# Designing a nanobody against a DUF4325 domain-containing protein from Sphingobacteriaceae

Target sequence: MQEQTIIKVNLSDGDKLSLYKELVQNLDKITALLVGYHFKSRGRVINVSVIESSVEFIKPLMATFMVQYTIGQFNACADVDFTEAATMEMLVDINLEKAEAVITGEYIPEREPDEF

Starting nanobody, numbered sequentially along the chain: QVQLVESGGGSVQAGGSLRLSCAASGNTSDILTMGWFRQGPGKEREGVASIRSYLGITYYTDSVKGRFTISQDNAKNTIYLQMNSLKPEDTAMYFCAGQTVLSRDKLDPELYSYWGRGTQVTVSS

All structures and binding outcomes here come from computation, not from experiments.

## L102R

In the nanobody's CDR3 loop, Leu102 rests against target Glu89, Met90 and Leu91 and shares a backbone hydrogen bond with target Tyr107. With arginine here, predicted affinity is far lower than for the starting design, our first reference. The variant cannot be placed reliably on the target, perhaps because a long, charged side chain fits poorly where leucine sat.

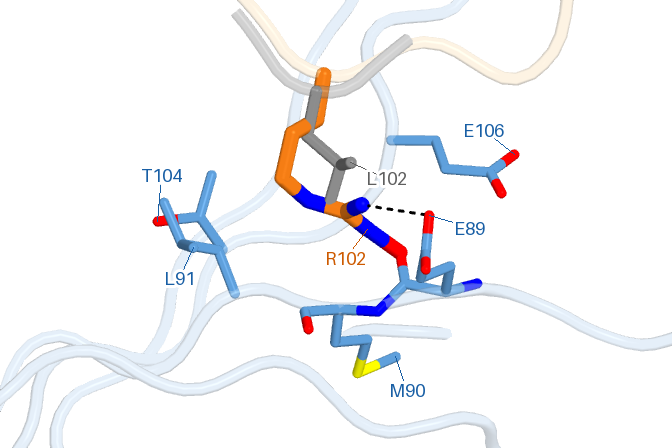
L102R near target Glu89, Met90 and Leu91, with the old side chain gray, the new one orange and target residues blue. Dashes in these pictures mark polar contacts in a single prediction; a bond that most other predictions lack is treated as absent in the text.

## R104S

Binder Arg104 lies against target Glu106, forms a salt bridge with it, and hydrogen-bonds to the backbones of target Thr87 and Tyr107. Serine is predicted to weaken binding. Of those contacts it keeps only the Tyr107 bond, probably being too short for the rest, and new contacts elsewhere do not compensate.

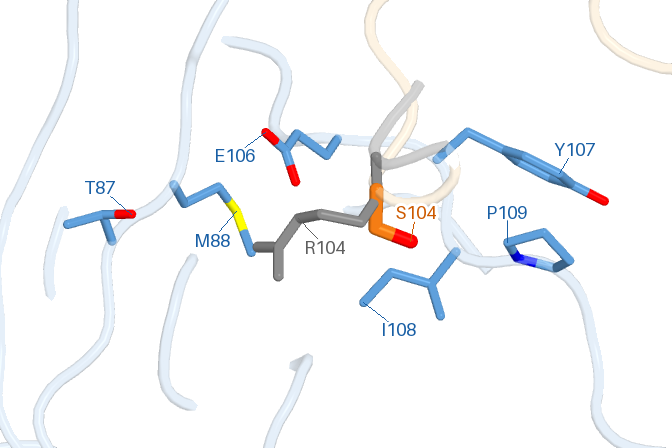
R104S beside target Thr87, Glu106 and Tyr107.

## Y54S

Tyr54, in CDR2, only grazes target Ile58. Replacing it with serine leaves predicted binding essentially unchanged, and the reference keeps tyrosine. Serine makes faint contact with target Glu56, Ile58 and Thr64, and the ring seems to contribute little at this stage.

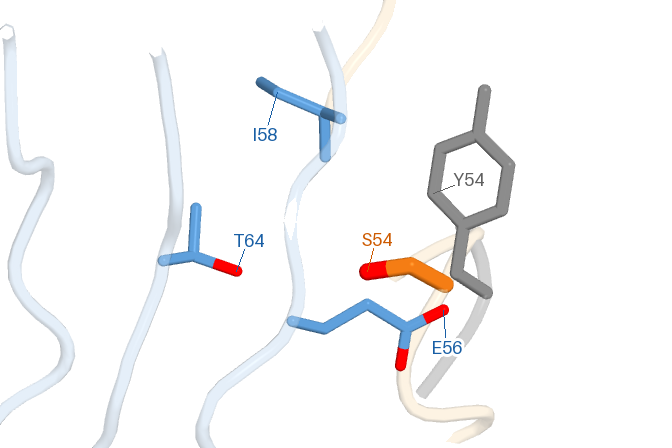
Y54S near target Glu56, Ile58 and Thr64, with the old binder overlaid on the new pose.

## S29D

Ser29, in CDR1, has a backbone hydrogen bond with target Lys59. Predicted affinity increases with aspartate, and this variant becomes the reference.

The bond remains, while binder Tyr54, Val101 and Leu102 settle against target Lys59, Tyr107 and Glu106, respectively. Binder Arg104 gives up its backbone bond to Tyr107. A negative charge near the target lysine may help, although no salt bridge appears.

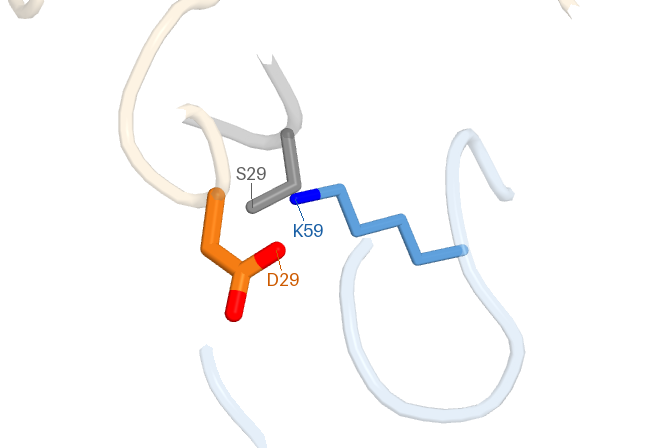
S29D next to target Lys59.

## Q99I

This replacement puts isoleucine at Gln99, a CDR3 residue with no lasting target contact. Predicted binding is reduced. Isoleucine does not engage the target either, and binder Tyr54 loses contact with target Lys59. The contacts offer no direct explanation, though the loop's shape could be affected.

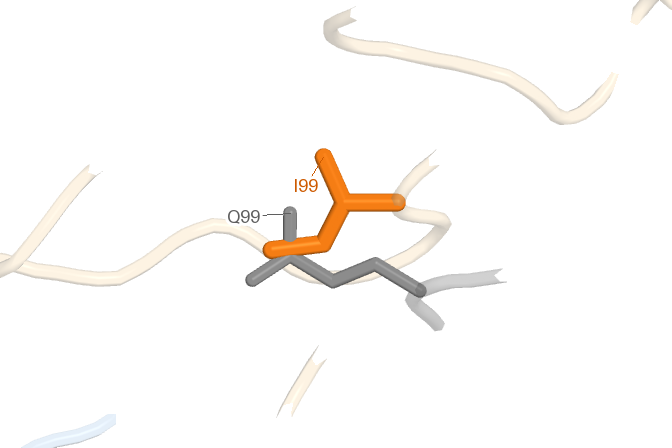
Q99I, with no target residue near enough to show.

## R104N

Asparagine replaces binder Arg104, which pairs with target Glu106 and bonds to the backbone of target Thr87. The change is predicted to be severely damaging.

The nanobody shifts, with Asn104 touching target Ile108 and bonding to the Tyr107 backbone. Binder Lys106 takes over the salt bridge to Glu106, but CDR2 loses contacts with target Ile58 and Lys59. Arginine may therefore help hold the whole binder in position.

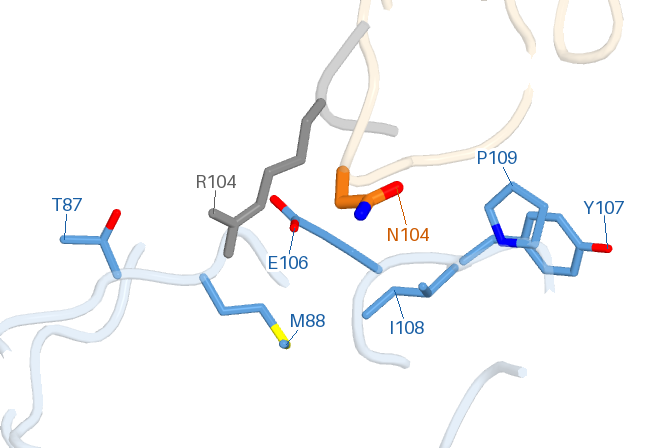
R104N among target Thr87, Glu106, Tyr107 and Ile108.

## S103A/K106N

In CDR3, Ser103 brushes target Tyr107 and Lys106 forms a salt bridge with target Glu89. When they become alanine and asparagine, predicted affinity decreases sharply. Ala103 stays peripheral, Asn106 finds no stable partner, and CDR2 again loses contacts with Ile58 and Lys59. The missing charge pair is a plausible cause, but neither replacement is tested alone.

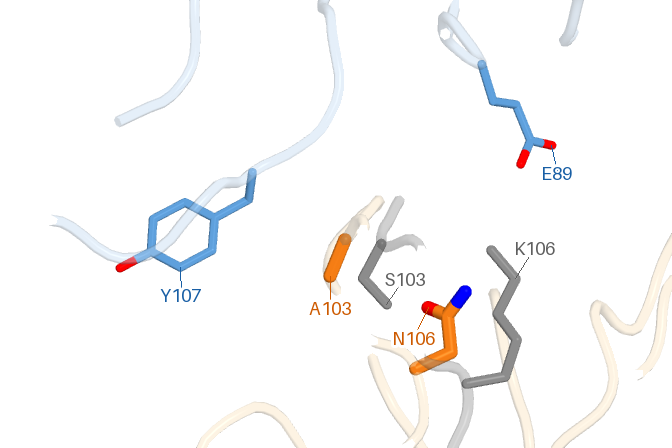
S103A/K106N with target Glu89 and Tyr107.

## L102H/R104F

Histidine replaces binder Leu102, which sits against target residues 89–91 and Glu106, and phenylalanine replaces binder Arg104, the partner of Thr87 and Glu106. Together they are predicted to weaken binding greatly. No dependable binding arrangement emerges. The rings may fit badly, and arginine's charge is gone, but these effects cannot be separated.

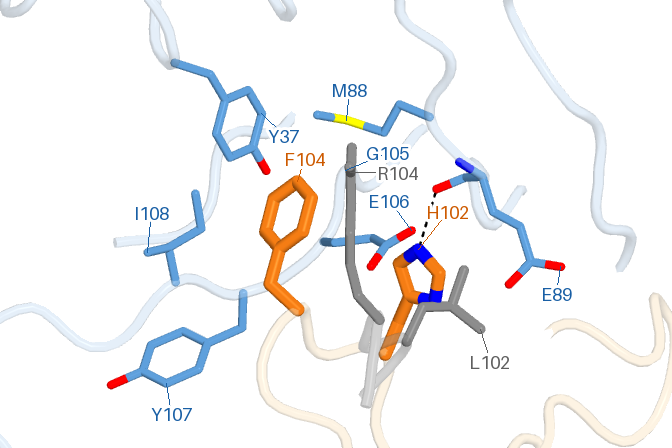
L102H/R104F near target Met88, Glu89, Glu106 and Tyr107.

## V101H/L111V

Val101 and Leu111 of CDR3 both lean on target Tyr107, and Leu111 also meets target Pro109. Changing them to histidine and valine is predicted to be advantageous, and both replacements enter the reference.

His101 keeps the Tyr107 contact and also reaches target Gln2, touching it and forming a hydrogen bond. Val111 retains leucine's partners, while binder Glu110 gains contact with Pro109 and a salt bridge to target Arg111. The added polar interactions may explain the gain, though the credit belongs to the pair.

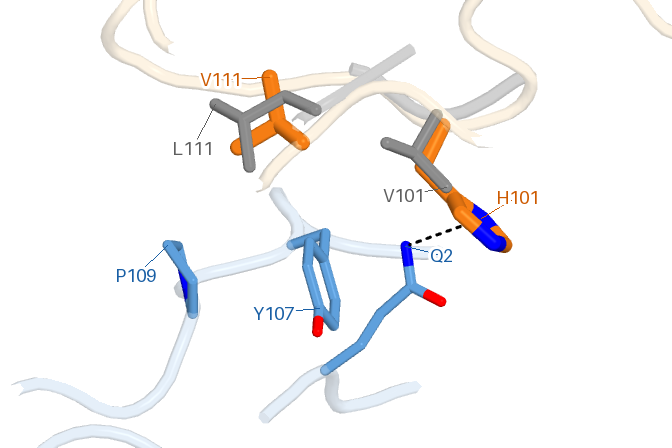
V101H/L111V with target Gln2, Tyr107 and Pro109.

## L102V

Binder Leu102 now touches target Thr64, Glu89, Met90, Leu91 and Glu106. With valine in its place, predicted affinity is lower. The backbone bond to target Tyr107 survives, but the contacts with Thr64, Met90 and Leu91 disappear, as does binder Glu110's salt bridge. Being hydrophobic is apparently not enough here without leucine's reach.

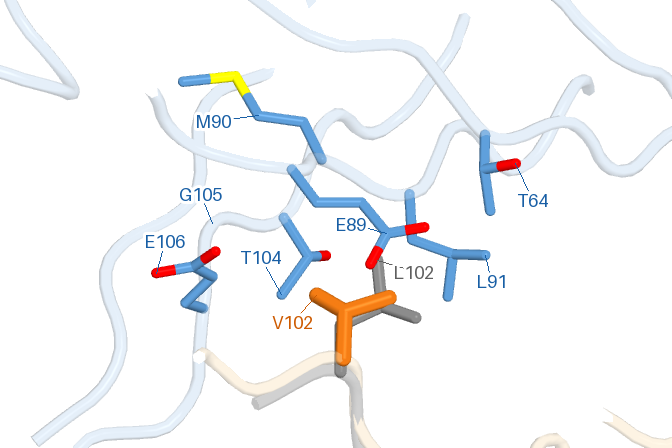
L102V facing target Thr64, Glu89, Met90, Leu91 and Glu106.

## S103I

Binder Ser103, which skims target Glu106 and Tyr107, becomes isoleucine. Predicted binding is improved, making this variant the reference.

Ile103 itself hardly meets Tyr107. Binder Leu32 gains contact with target Leu91, while binder Glu110 loses its contacts and Val111 leaves Tyr107. That trade does not clearly explain the result, but a β-branched side chain might steady CDR3 in a useful shape.

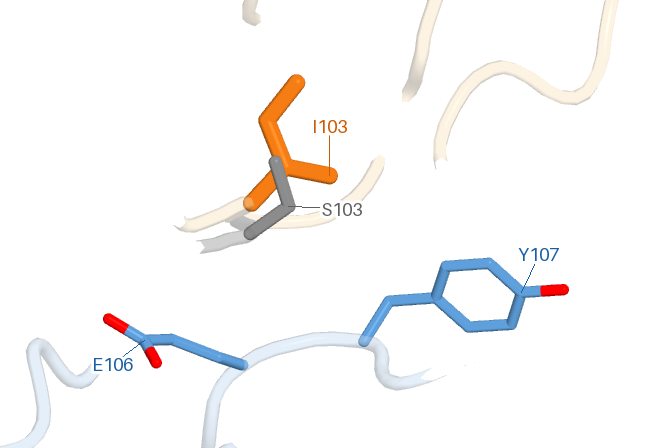
S103I beside target Glu106 and Tyr107.

## H101V/I103S

This variant restores the starting residues at binder His101, which engages target Gln2 and Tyr107, and Ile103, which grazes Tyr107. Predicted affinity decreases. Val101 touches Tyr107 but not Gln2, and regained contacts, including binder Lys106's salt bridge to target Glu89, do not offset the change. Since Ile103 helps by itself, the loss cannot be assigned to histidine's removal alone.

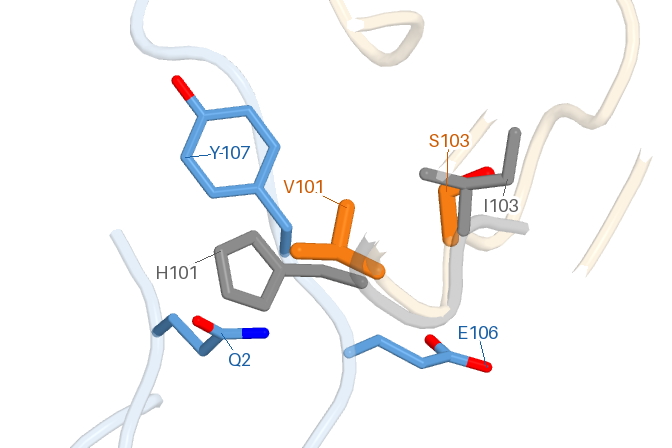
H101V/I103S with target Gln2, Glu106 and Tyr107.

## R104Y

Tyrosine takes the place of binder Arg104, still linked to target Thr87 and Glu106. Predicted binding is greatly reduced. The ring rests against Glu106 but supplies neither the salt bridge nor the bond to Thr87. Alongside the serine and asparagine variants, this suggests the site needs arginine's charge and long-reaching hydrogen-bond donors, which bulk cannot replace.

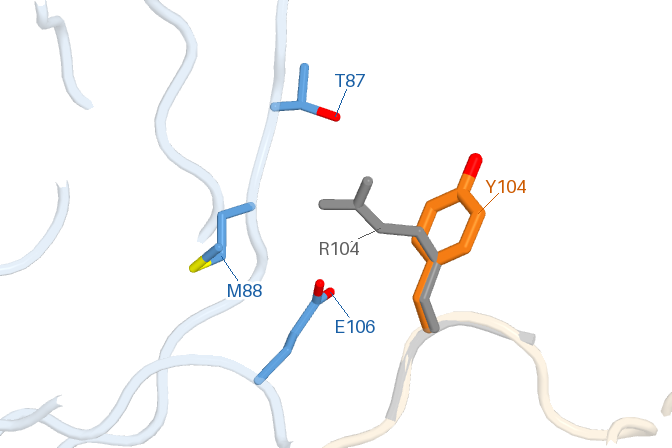
R104Y near target Thr87, Met88 and Glu106.

## Y54I/V111I

Binder Tyr54 lies against target Ile58 and Lys59, and binder Val111 against target Pro109. Isoleucine at both positions is predicted to be damaging. Each keeps the same partners, so the contacts reveal neither the cause nor which replacement is responsible.

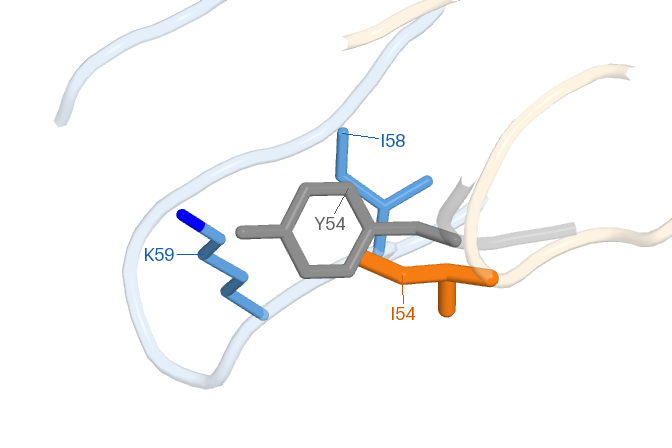
Y54I beside target Ile58 and Lys59.

## H101Y/V111L

Tyrosine replaces binder His101, which touches target Tyr107 and hydrogen-bonds to Gln2, while leucine replaces binder Val111 beside target Pro109. Predicted affinity is lower for this pair. Both residues keep their neighbors, but the Gln2 hydrogen bond is lost and binder Leu102 parts from target Thr64. Histidine may position a polar group better, although position 111 could also contribute.

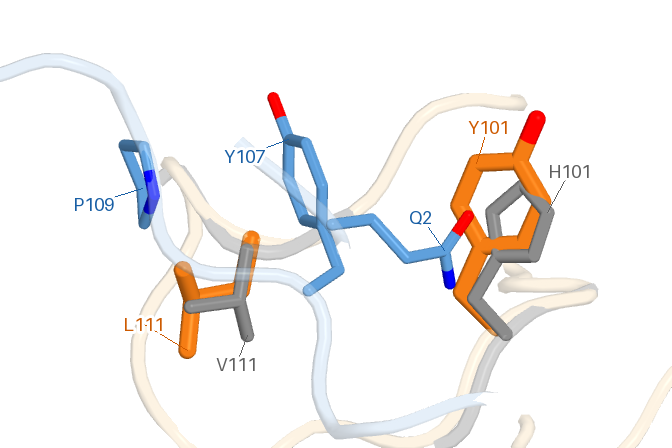
H101Y/V111L with target Gln2, Tyr107 and Pro109.

## I103L

Binder Ile103, in only glancing contact with target Tyr107, becomes its isomer leucine. The replacement is predicted to weaken binding, even though leucine sits more fully against Tyr107 and binder Tyr54 gains a hydrogen bond to target Lys59. Isoleucine's advantage over both serine and leucine fits the idea that branching near the backbone shapes the loop.

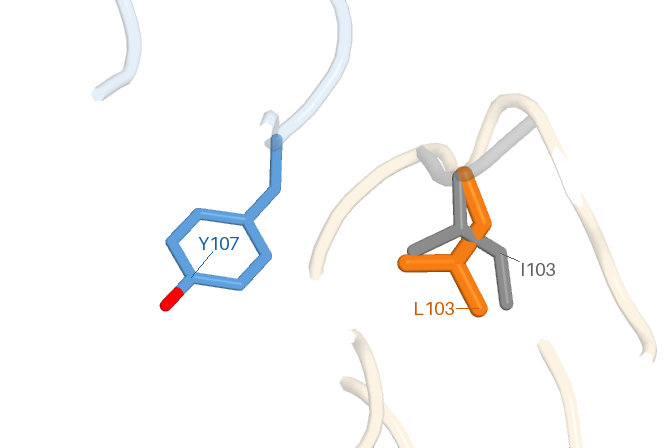
I103L next to target Tyr107.

## The final design: S29D/V101H/S103I/L111V

The best design overall is the reference established by S103I. Its predicted affinity is far higher than the starting nanobody's, and its interface is modelled with confidence.

Final sequence: QVQLVESGGGSVQAGGSLRLSCAASGNTDDILTMGWFRQGPGKEREGVASIRSYLGITYYTDSVKGRFTISQDNAKNTIYLQMNSLKPEDTAMYFCAGQTHLIRDKLDPEVYSYWGRGTQVTVSS

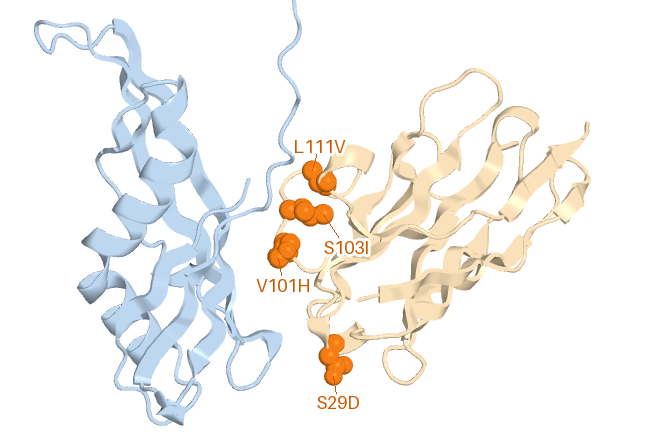
The final complex, with the target pale blue, the binder pale orange and side chains that differ from the start as orange spheres.

## What this target wants from a binder

The predictions favor an interface built around binder Leu102 and Arg104. Leucine fits the target surface formed by Thr64, residues 89–91 and Glu106, while its backbone bonds to Tyr107. Arginine pairs with target Glu106 and reaches the Thr87 backbone.

Around that core, they favor binder His101 and Val111 together, offering a polar ring to target Gln2 and Tyr107 and a small hydrophobic group to Pro109. Binder Asp29 and Ile103 also help, possibly through charge and loop shape. Binder Tyr54 and Leu55 cover target Ile58, binder Leu32 meets target Leu91, and binder Arg52 pairs with target Glu89.

The predictions argue against shorter or charged residues at binder position 102, neutral ones at 104, isoleucine at 99 and the S103A/K106N pair. They also discourage judging by contacts alone, since a side chain that touches more of the target can still lower predicted affinity.